The target was the leucine-rich repeat domain-containing protein from Skeletonema marinoi.

Target sequence: MMAANGWYIYNGLEAVPPGVTRVRIDESLTVIPALAFEGNCNIEELECHDLVKTVERSAFYNCPSLRLVIMPGVEVVEDCAFGDCKALTVVECDKLERIGGGAFSWCKSLTSINLPSAKIVEYIAFCDCHALTNIKFGDKLESIIRGGIP

Starting binder sequence: DLLRMSSEQKGTTLILEEDEEEGTYDLEVYQDGELLITITTDDEIPGMEAWMLAAVYANKNGKDFSAEELADFIKEKMKDDDVELEFDYNN

Folding the sequences together gives this model.
Amino acid sequence: MMAANGWYIYNGLEAVPPGVTRVRIDESLTVIPALAFEGNCNIEELECHDLVKTVERSAFYNCPSLRLVIMPGVEVVEDCAFGDCKALTVVECDKLERIGGGAFSWCKSLTSINLPSAKIVEYIAFCDCHALTNIKFGDKLESIIRGGIP
Amino acid sequence: DLLRMSSEQKGTTLILEEDEEEGTYDLEVYQDGELLITITTDDEIPGMEAWMLAAVYANKNGKDFSAEELADFIKEKMKDDDVELEFDYNN
Repeated sequence: MMAANGWYIYNGLEAVPPGVTRVRIDESLTVIPALAFEGNCNIEELECHDLVKTVERSAFYNCPSLRLVIMPGVEVVEDCAFGDCKALTVVECDKLERIGGGAFSWCKSLTSINLPSAKIVEYIAFCDCHALTNIKFGDKLESIIRGGIP
Repeated sequence: DLLRMSSEQKGTTLILEEDEEEGTYDLEVYQDGELLITITTDDEIPGMEAWMLAAVYANKNGKDFSAEELADFIKEKMKDDDVELEFDYNN
């Protein structure tokens, strides 16, 4: 489903067509399901509306072209959700509270991330983010956990 | 590229850097531009854990802590890990 500006509207009912590079989440969805875009070689930009609250396990695992993620309402990013997103450089996630194991692992192009709302972070959330020179937590950080999000 | 991660928590700056020449990962903790403590390990995962624990501690306490208090917190939290941490106070 295409918007007037060339953005594909993902509604969770159909596979993403080949060649889609820019994805918006349909307003009916509050969750991006597990594995929804796993291994998608084409997506470059993700834009979520304010009511998307959760990115489930491995939803964008190994999306090598994904460079821009706008998810202003997302509160939970589960295990490996953006794992191996080698091109990822911009993440807007001002309400992100819970960050699962490997959620941004191997995001080798990510140099900065601002996490003003982070509360519970799995200690390997940023494993192998070797370009990461600036991570900023807010005043809500409660714990660094080992294994599993409660 | 070599690991370098940094965070600022209520006036404390936490920098985790990979020293390829020494084969170590060094967590440096600064307050007001002055180095408070360096915590060193041979492994990336323990280094990242120490870095995040220091961030939690600094966020909770502001600048109201000593190098020894931070070190004791990290030692207690990581005491059951099979890791060696080296603590170097006041460079």

All structures and binding effects here are computed estimates that would need experimental confirmation.

## Variant 1

The binder received phenylalanine in place of Leu3, aspartate in place of Ser7 and alanine in place of Glu44, in a loop, the first strand and the first helix, respectively. The parent, here the starting design, had no reliable docking position from which to read contacts. After these edits, the binder was predicted to bind more loosely. Its position remained uncertain, leaving the loss unexplained.

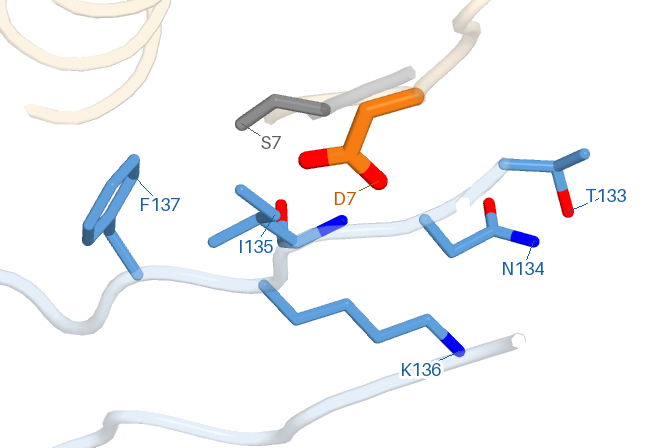
Aspartate in place of binder Ser7 near target Thr133 to Phe137, with old side chains gray, new ones orange and target residues blue. Only one of the repeated predictions is pictured each time, with dashes for its possible hydrogen bonds; the discussion ignores those that don't recur across predictions.

## Variant 2

Tyrosine went in place of Leu3, leucine in place of second-strand Glu18 and glutamine in place of helical Glu49, none of which had known partners. The edits left the predicted hold on the target about as it was. Removing negative charge did not settle the binder's position.

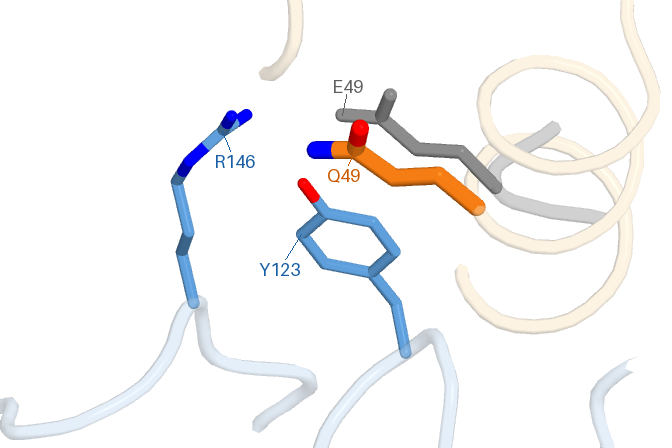
Glutamine in place of binder Glu49, with target Tyr123 and Arg146.

## Variant 3

The first strand, its contacts still unknown, took aspartate in place of Ser6, lysine in place of Ser7 and isoleucine in place of Gln9. The combination was likely a setback for predicted binding. No dependable complex emerged to show why.

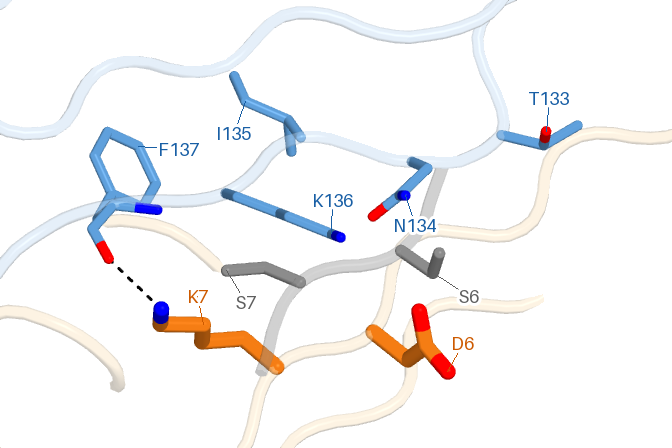
Aspartate and lysine in place of binder Ser6 and Ser7, with target Thr133 to Phe137.

## Variant 4

Aspartate was put in place of Met5 and leucine in place of Gln9 on the strand, with histidine in place of Asn59 on the helix. None had assignable contacts. Predicted engagement of the target waned, and the docking stayed too uncertain to suggest a cause.

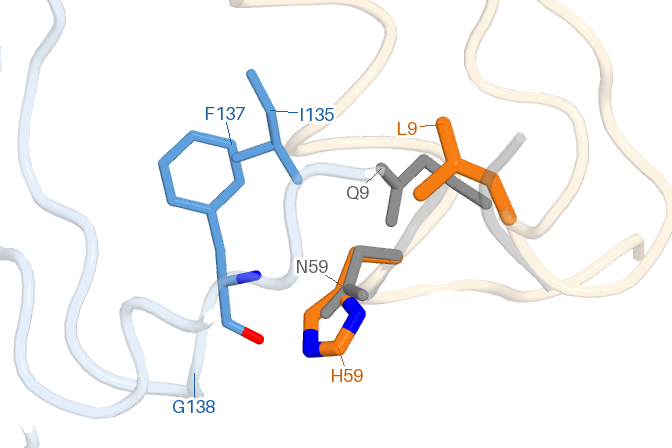
Leucine and histidine in place of binder Gln9 and Asn59, with target Ile135, Phe137 and Gly138 and the old binder overlaid on the new pose.

## Variant 5

The only edit was alanine in place of Leu2, a loop residue with no established partner. The computed effect on binding was roughly neutral. The binder was still not reliably placed, and the leucine side chain seemed dispensable.

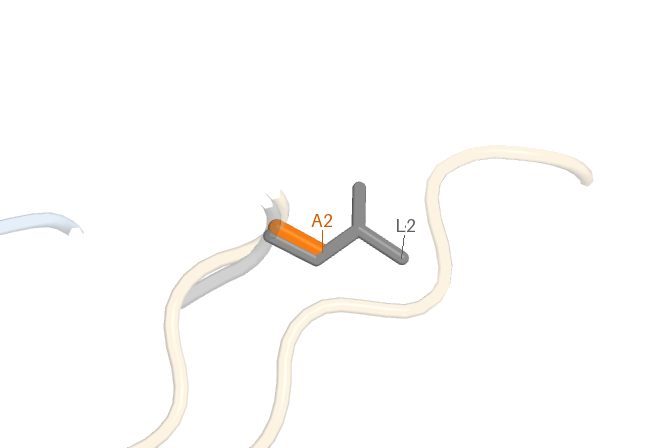
Alanine in place of binder Leu2, with no target residue close enough to draw.

## Variant 6

This variant had threonine in place of Met5, arginine in place of Glu18 and tyrosine in place of helical Ala55, all without defined contacts. After these edits, the predicted affinity was lower. The unresolved interface offered no explanation.

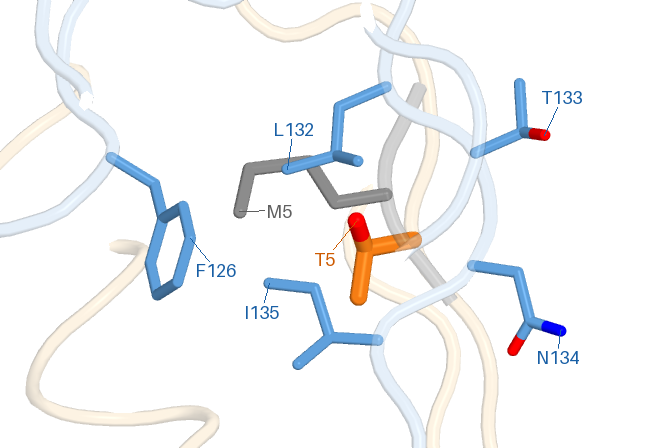
Threonine in place of binder Met5, with target Phe126 and Leu132 to Ile135.

## Variant 7

Isoleucine went in place of Leu3, whose partners were unknown. After this edit, the binder was expected to bind much as before. Moving the side chain's branch point did not resolve the docking, and the starting design remained the parent.

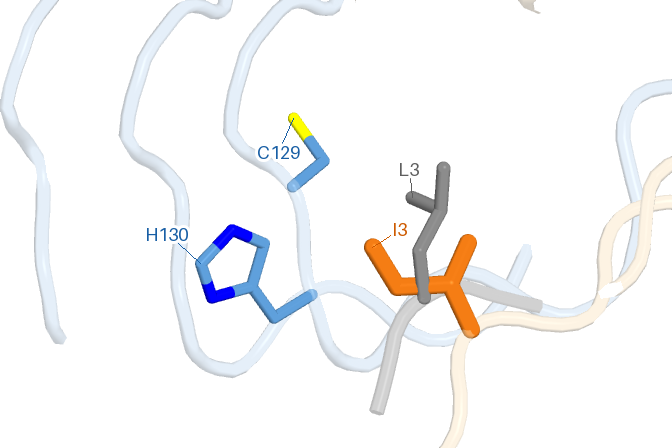
Isoleucine in place of binder Leu3, with target Cys129 and His130.

## Variant 8

Glycine was tried in place of Leu2, again with no contacts to go on. The edit left the modelled hold on the target tighter than the parent's. The binder now adopted a credible position, although Gly2 itself made no lasting contact. Since alanine had made little difference, glycine's backbone freedom may have mattered more than the loss of bulk. This variant became the parent.

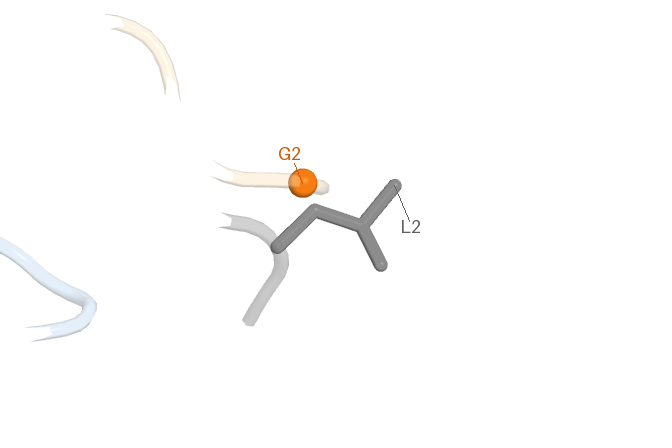
Glycine in place of binder Leu2, with no target residue within drawing range.

## Variant 9

The edits were proline in place of Leu3, glycine in place of Ser7, histidine in place of Asn59 and glutamate in place of loop residue Asp81. Leu3 had grazed target Leu132, and Ser7 had hydrogen-bonded to the backbone of target Ile135. Asn59 had rested against target Asp139, while Asp81 had formed a salt bridge with target Arg146.

The set was predicted to be a major setback for binding. The binder lost its defined position. Glycine, a poor strand former, may have destabilized the first strand, but no edit was tested alone.

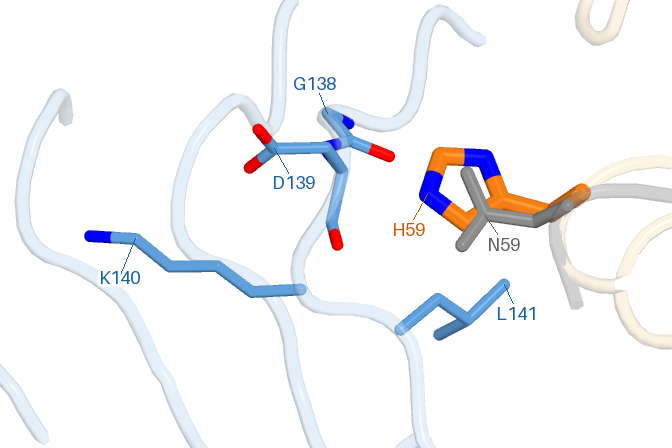
Histidine in place of binder Asn59, with target Gly138 to Leu141.

## Variant 10

The binder took isoleucine in place of Met5, threonine in place of Ser6 and valine in place of helical Ile45. Met5 had lain against target Leu132, Thr133 and Ile135, Ser6 had brushed target Thr133 to Ile135, and Ile45 had met target Tyr123 and Ile124.

Predicted engagement of the target intensified greatly. Thr6 formed backbone-to-backbone hydrogen bonds with Thr133 and Ile135, and its backbone also bonded to Asn134. Ile5 kept Leu132 and Thr133, Val45 kept Tyr123, and binder Gln9 gained a hydrogen bond to the backbone of target Gly138. Isoleucine and threonine branch at the beta carbon and favor extended strands, which plausibly helped the binder pair with the target's strand. All three edits were carried forward, their individual shares unknown.

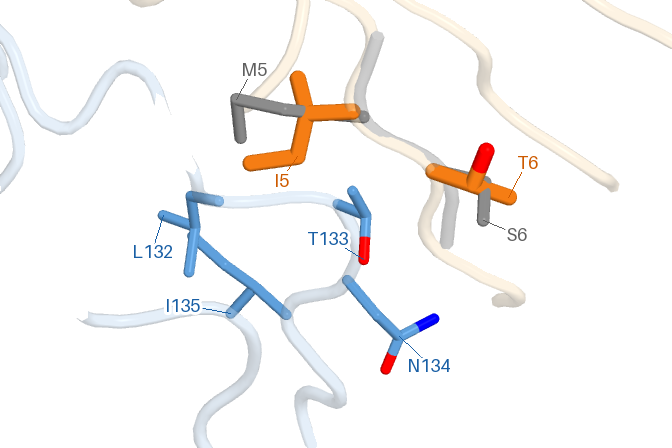
Isoleucine and threonine in place of binder Met5 and Ser6, with target Leu132 to Ile135.

## Variant 11

Threonine went in place of Ser7, lysine in place of second-strand Glu17, leucine in place of helical Met52 and valine in place of Asn59. Ser7 had bonded to the backbone of target Ile135, Glu17 had no persistent partner, and Met52 had sat against target Tyr123, Phe137 and Ile144. Asn59 had touched target Asp139 and bonded to the backbones of Asp139 and Leu141.

The computed effect on binding was positive. Thr7 kept the hydrogen bond and added contact with Phe137, Leu52 kept methionine's partners, and Lys17 stayed clear of the target. Val59 touched Asp139 without asparagine's bonds, while binder Gln9 and Lys60 gained hydrogen bonds to the backbones of target Phe137 and Glu142, respectively. Threonine's extra methyl group and the less flexible leucine may have improved the fit around Phe137, though neither was isolated. This variant became the parent.

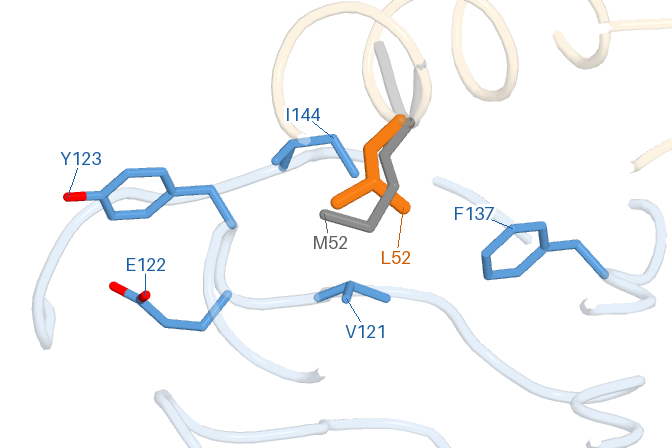
Leucine in place of binder Met52, with target Tyr123, Phe137 and Ile144.

## Variant 12

The edits were histidine in place of Gln9, methionine in place of Ala55 and leucine in place of helical Val56. Gln9 and Ala55 had both touched target Phe137, with Gln9 also bonding to its backbone, and Val56 had covered target Leu141 to Ile144.

After these edits, the predicted affinity was lower. His9 left Phe137 to bond with target Asp139, Met55 reached Leu141 as well as Phe137, and Leu56 kept valine's partners. Binder Lys10 gained a salt bridge to Asp139, and binder Met48 and Val59 met target Phe126 and Leu141, respectively. These additions perhaps failed to offset the lost backbone bond or crowding by the larger helix residues.

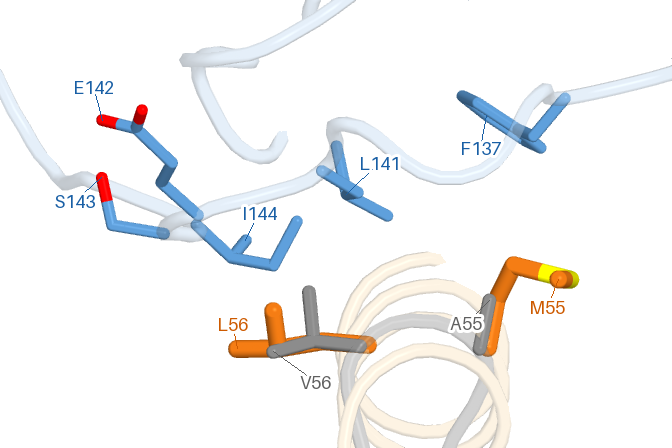
Methionine and leucine in place of binder Ala55 and Val56, with target Phe137 and Leu141 to Ile144.

## Variant 13

Serine went in place of Ala55, which had rested on target Phe137. After this edit, the binder was predicted to bind far more loosely. Ser55 still touched Phe137, but binder Thr7 lost that contact, while Met48 met target Phe126. A hydroxyl probably suited this nonpolar spot poorly, and serine also supports a helix less well than alanine.

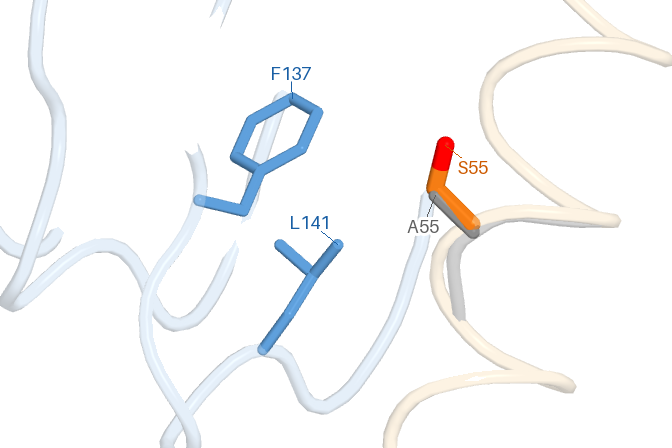
Serine in place of binder Ala55, with target Phe137 and Leu141.

## Variant 14

Leucine was put in place of Ala55, again beside target Phe137. The edit left the predicted hold much looser than the parent's. Leu55 touched Phe137 and Met48 reached target Phe126, but the binder's strand lost Ile5's contact with target Ile135, Thr6's backbone bond to it, and Thr7's contact with Phe137. The added bulk may have pried the strand away. Taken with the serine and methionine variants, this suggested that the position needed to be both small and nonpolar.

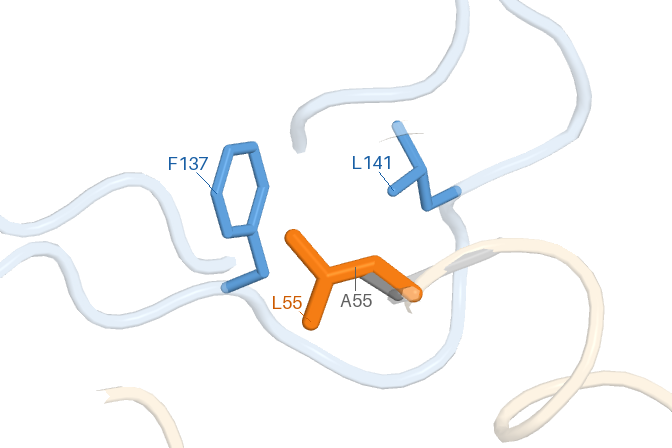
Leucine in place of binder Ala55, with target Phe137 and Leu141.

## Variant 15

The binder received tyrosine in place of Leu3, glutamine in place of Glu44, alanine in place of Glu49 and phenylalanine in place of Leu52. Leu3 had grazed target Cys129 and Leu132, and Glu44 had bonded to the backbone of target Asp128 despite their like charges. Glu49 had touched target Tyr123 and formed a salt bridge with Arg146, while Leu52 had met Tyr123, Phe137 and Ile144.

The combination was expected to be a large setback for binding. Tyr3 made the same faint contacts, Gln44 disengaged, and Ala49 kept Tyr123 but lost the salt bridge. Phe52 exchanged Tyr123 for target Val121 and Phe126. The missing polar links, an oversized ring, or both could have been responsible.

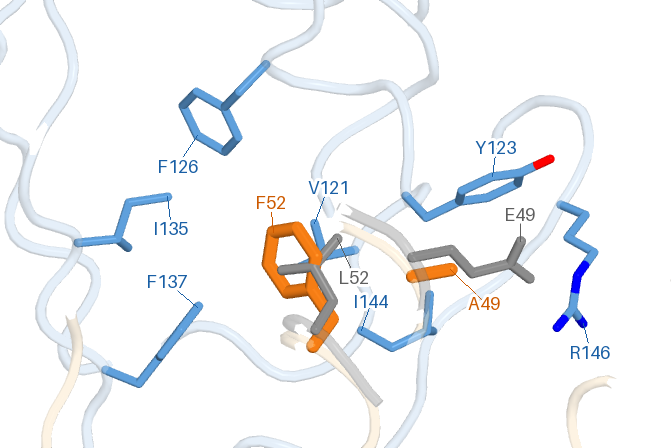
Alanine and phenylalanine in place of binder Glu49 and Leu52, with target Val121, Tyr123, Phe126, Phe137, Ile144 and Arg146.

## Variant 16

Serine went in place of Glu44, and alanine in place of both Leu52 and Val59. Glu44 had bonded to the backbone of target Asp128, Leu52 had met target Tyr123, Phe137 and Ile144, and Val59 had touched target Asp139.

Predicted engagement of the target waned sharply. Ser44 and Ala59 had no lasting partners, and Ala52 only brushed target Leu141. The binder shifted, and its strand lost links to target Leu132, Asn134 and Phe137. The shorter side chains probably left the helix with too little support.

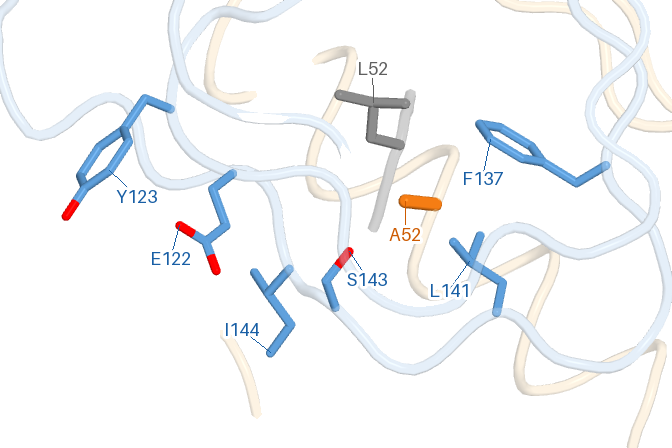
Alanine in place of binder Leu52, with target Tyr123, Phe137, Leu141 and Ile144.

## The resulting design

The best design was variant 11, with a confidently modelled interface and far better predicted binding than the start. It carried Gly2, Ile5, Thr6, Thr7, Lys17, Val45, Leu52 and Val59.

Final binder sequence: DGLRITTEQKGTTLILKEDEEEGTYDLEVYQDGELLITITTDDEVPGMEAWLLAAVYAVKNGKDFSAEELADFIKEKMKDDDVELEFDYNN

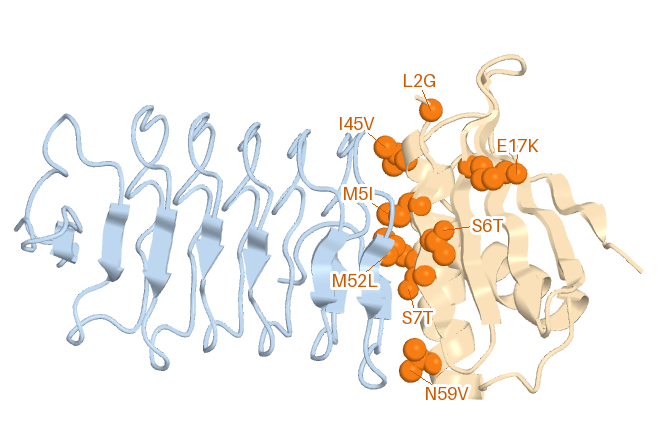
The final complex, with the target pale blue, the binder pale orange and side chains that differ from the start as orange spheres.

## What the target wanted

The predictions favored a binder strand paired with target Thr133 to Phe137. Beta-branched Ile5, Thr6 and Thr7 suited this role, with Gln9 bonding to the Phe137 backbone and glycine at position 2 ahead of the strand.

They also favored a nonpolar helix face. Binder Trp51 covered target Ile135 and Phe137, medium-sized Leu52 spanned Tyr123, Phe137 and Ile144, and little Ala55 fitted against Phe137. Val45, Leu53, Val56 and Val59 extended this surface. Around it, binder Glu49 and Asp81 paired with target Arg146, while Glu44 and Lys60 bonded to the backbones of target Asp128 and Glu142. Many of these roles rested on modelled contacts rather than isolated edits.

The clearest thing to avoid was a larger or polar residue at binder position 55. Combined edits also argued, less certainly, against an aromatic ring or alanine at 52, and against giving up the glutamates at 44 and 49. Extra contacts did not improve predicted binding when the strand's hydrogen bonds to the target backbone were lost along the way.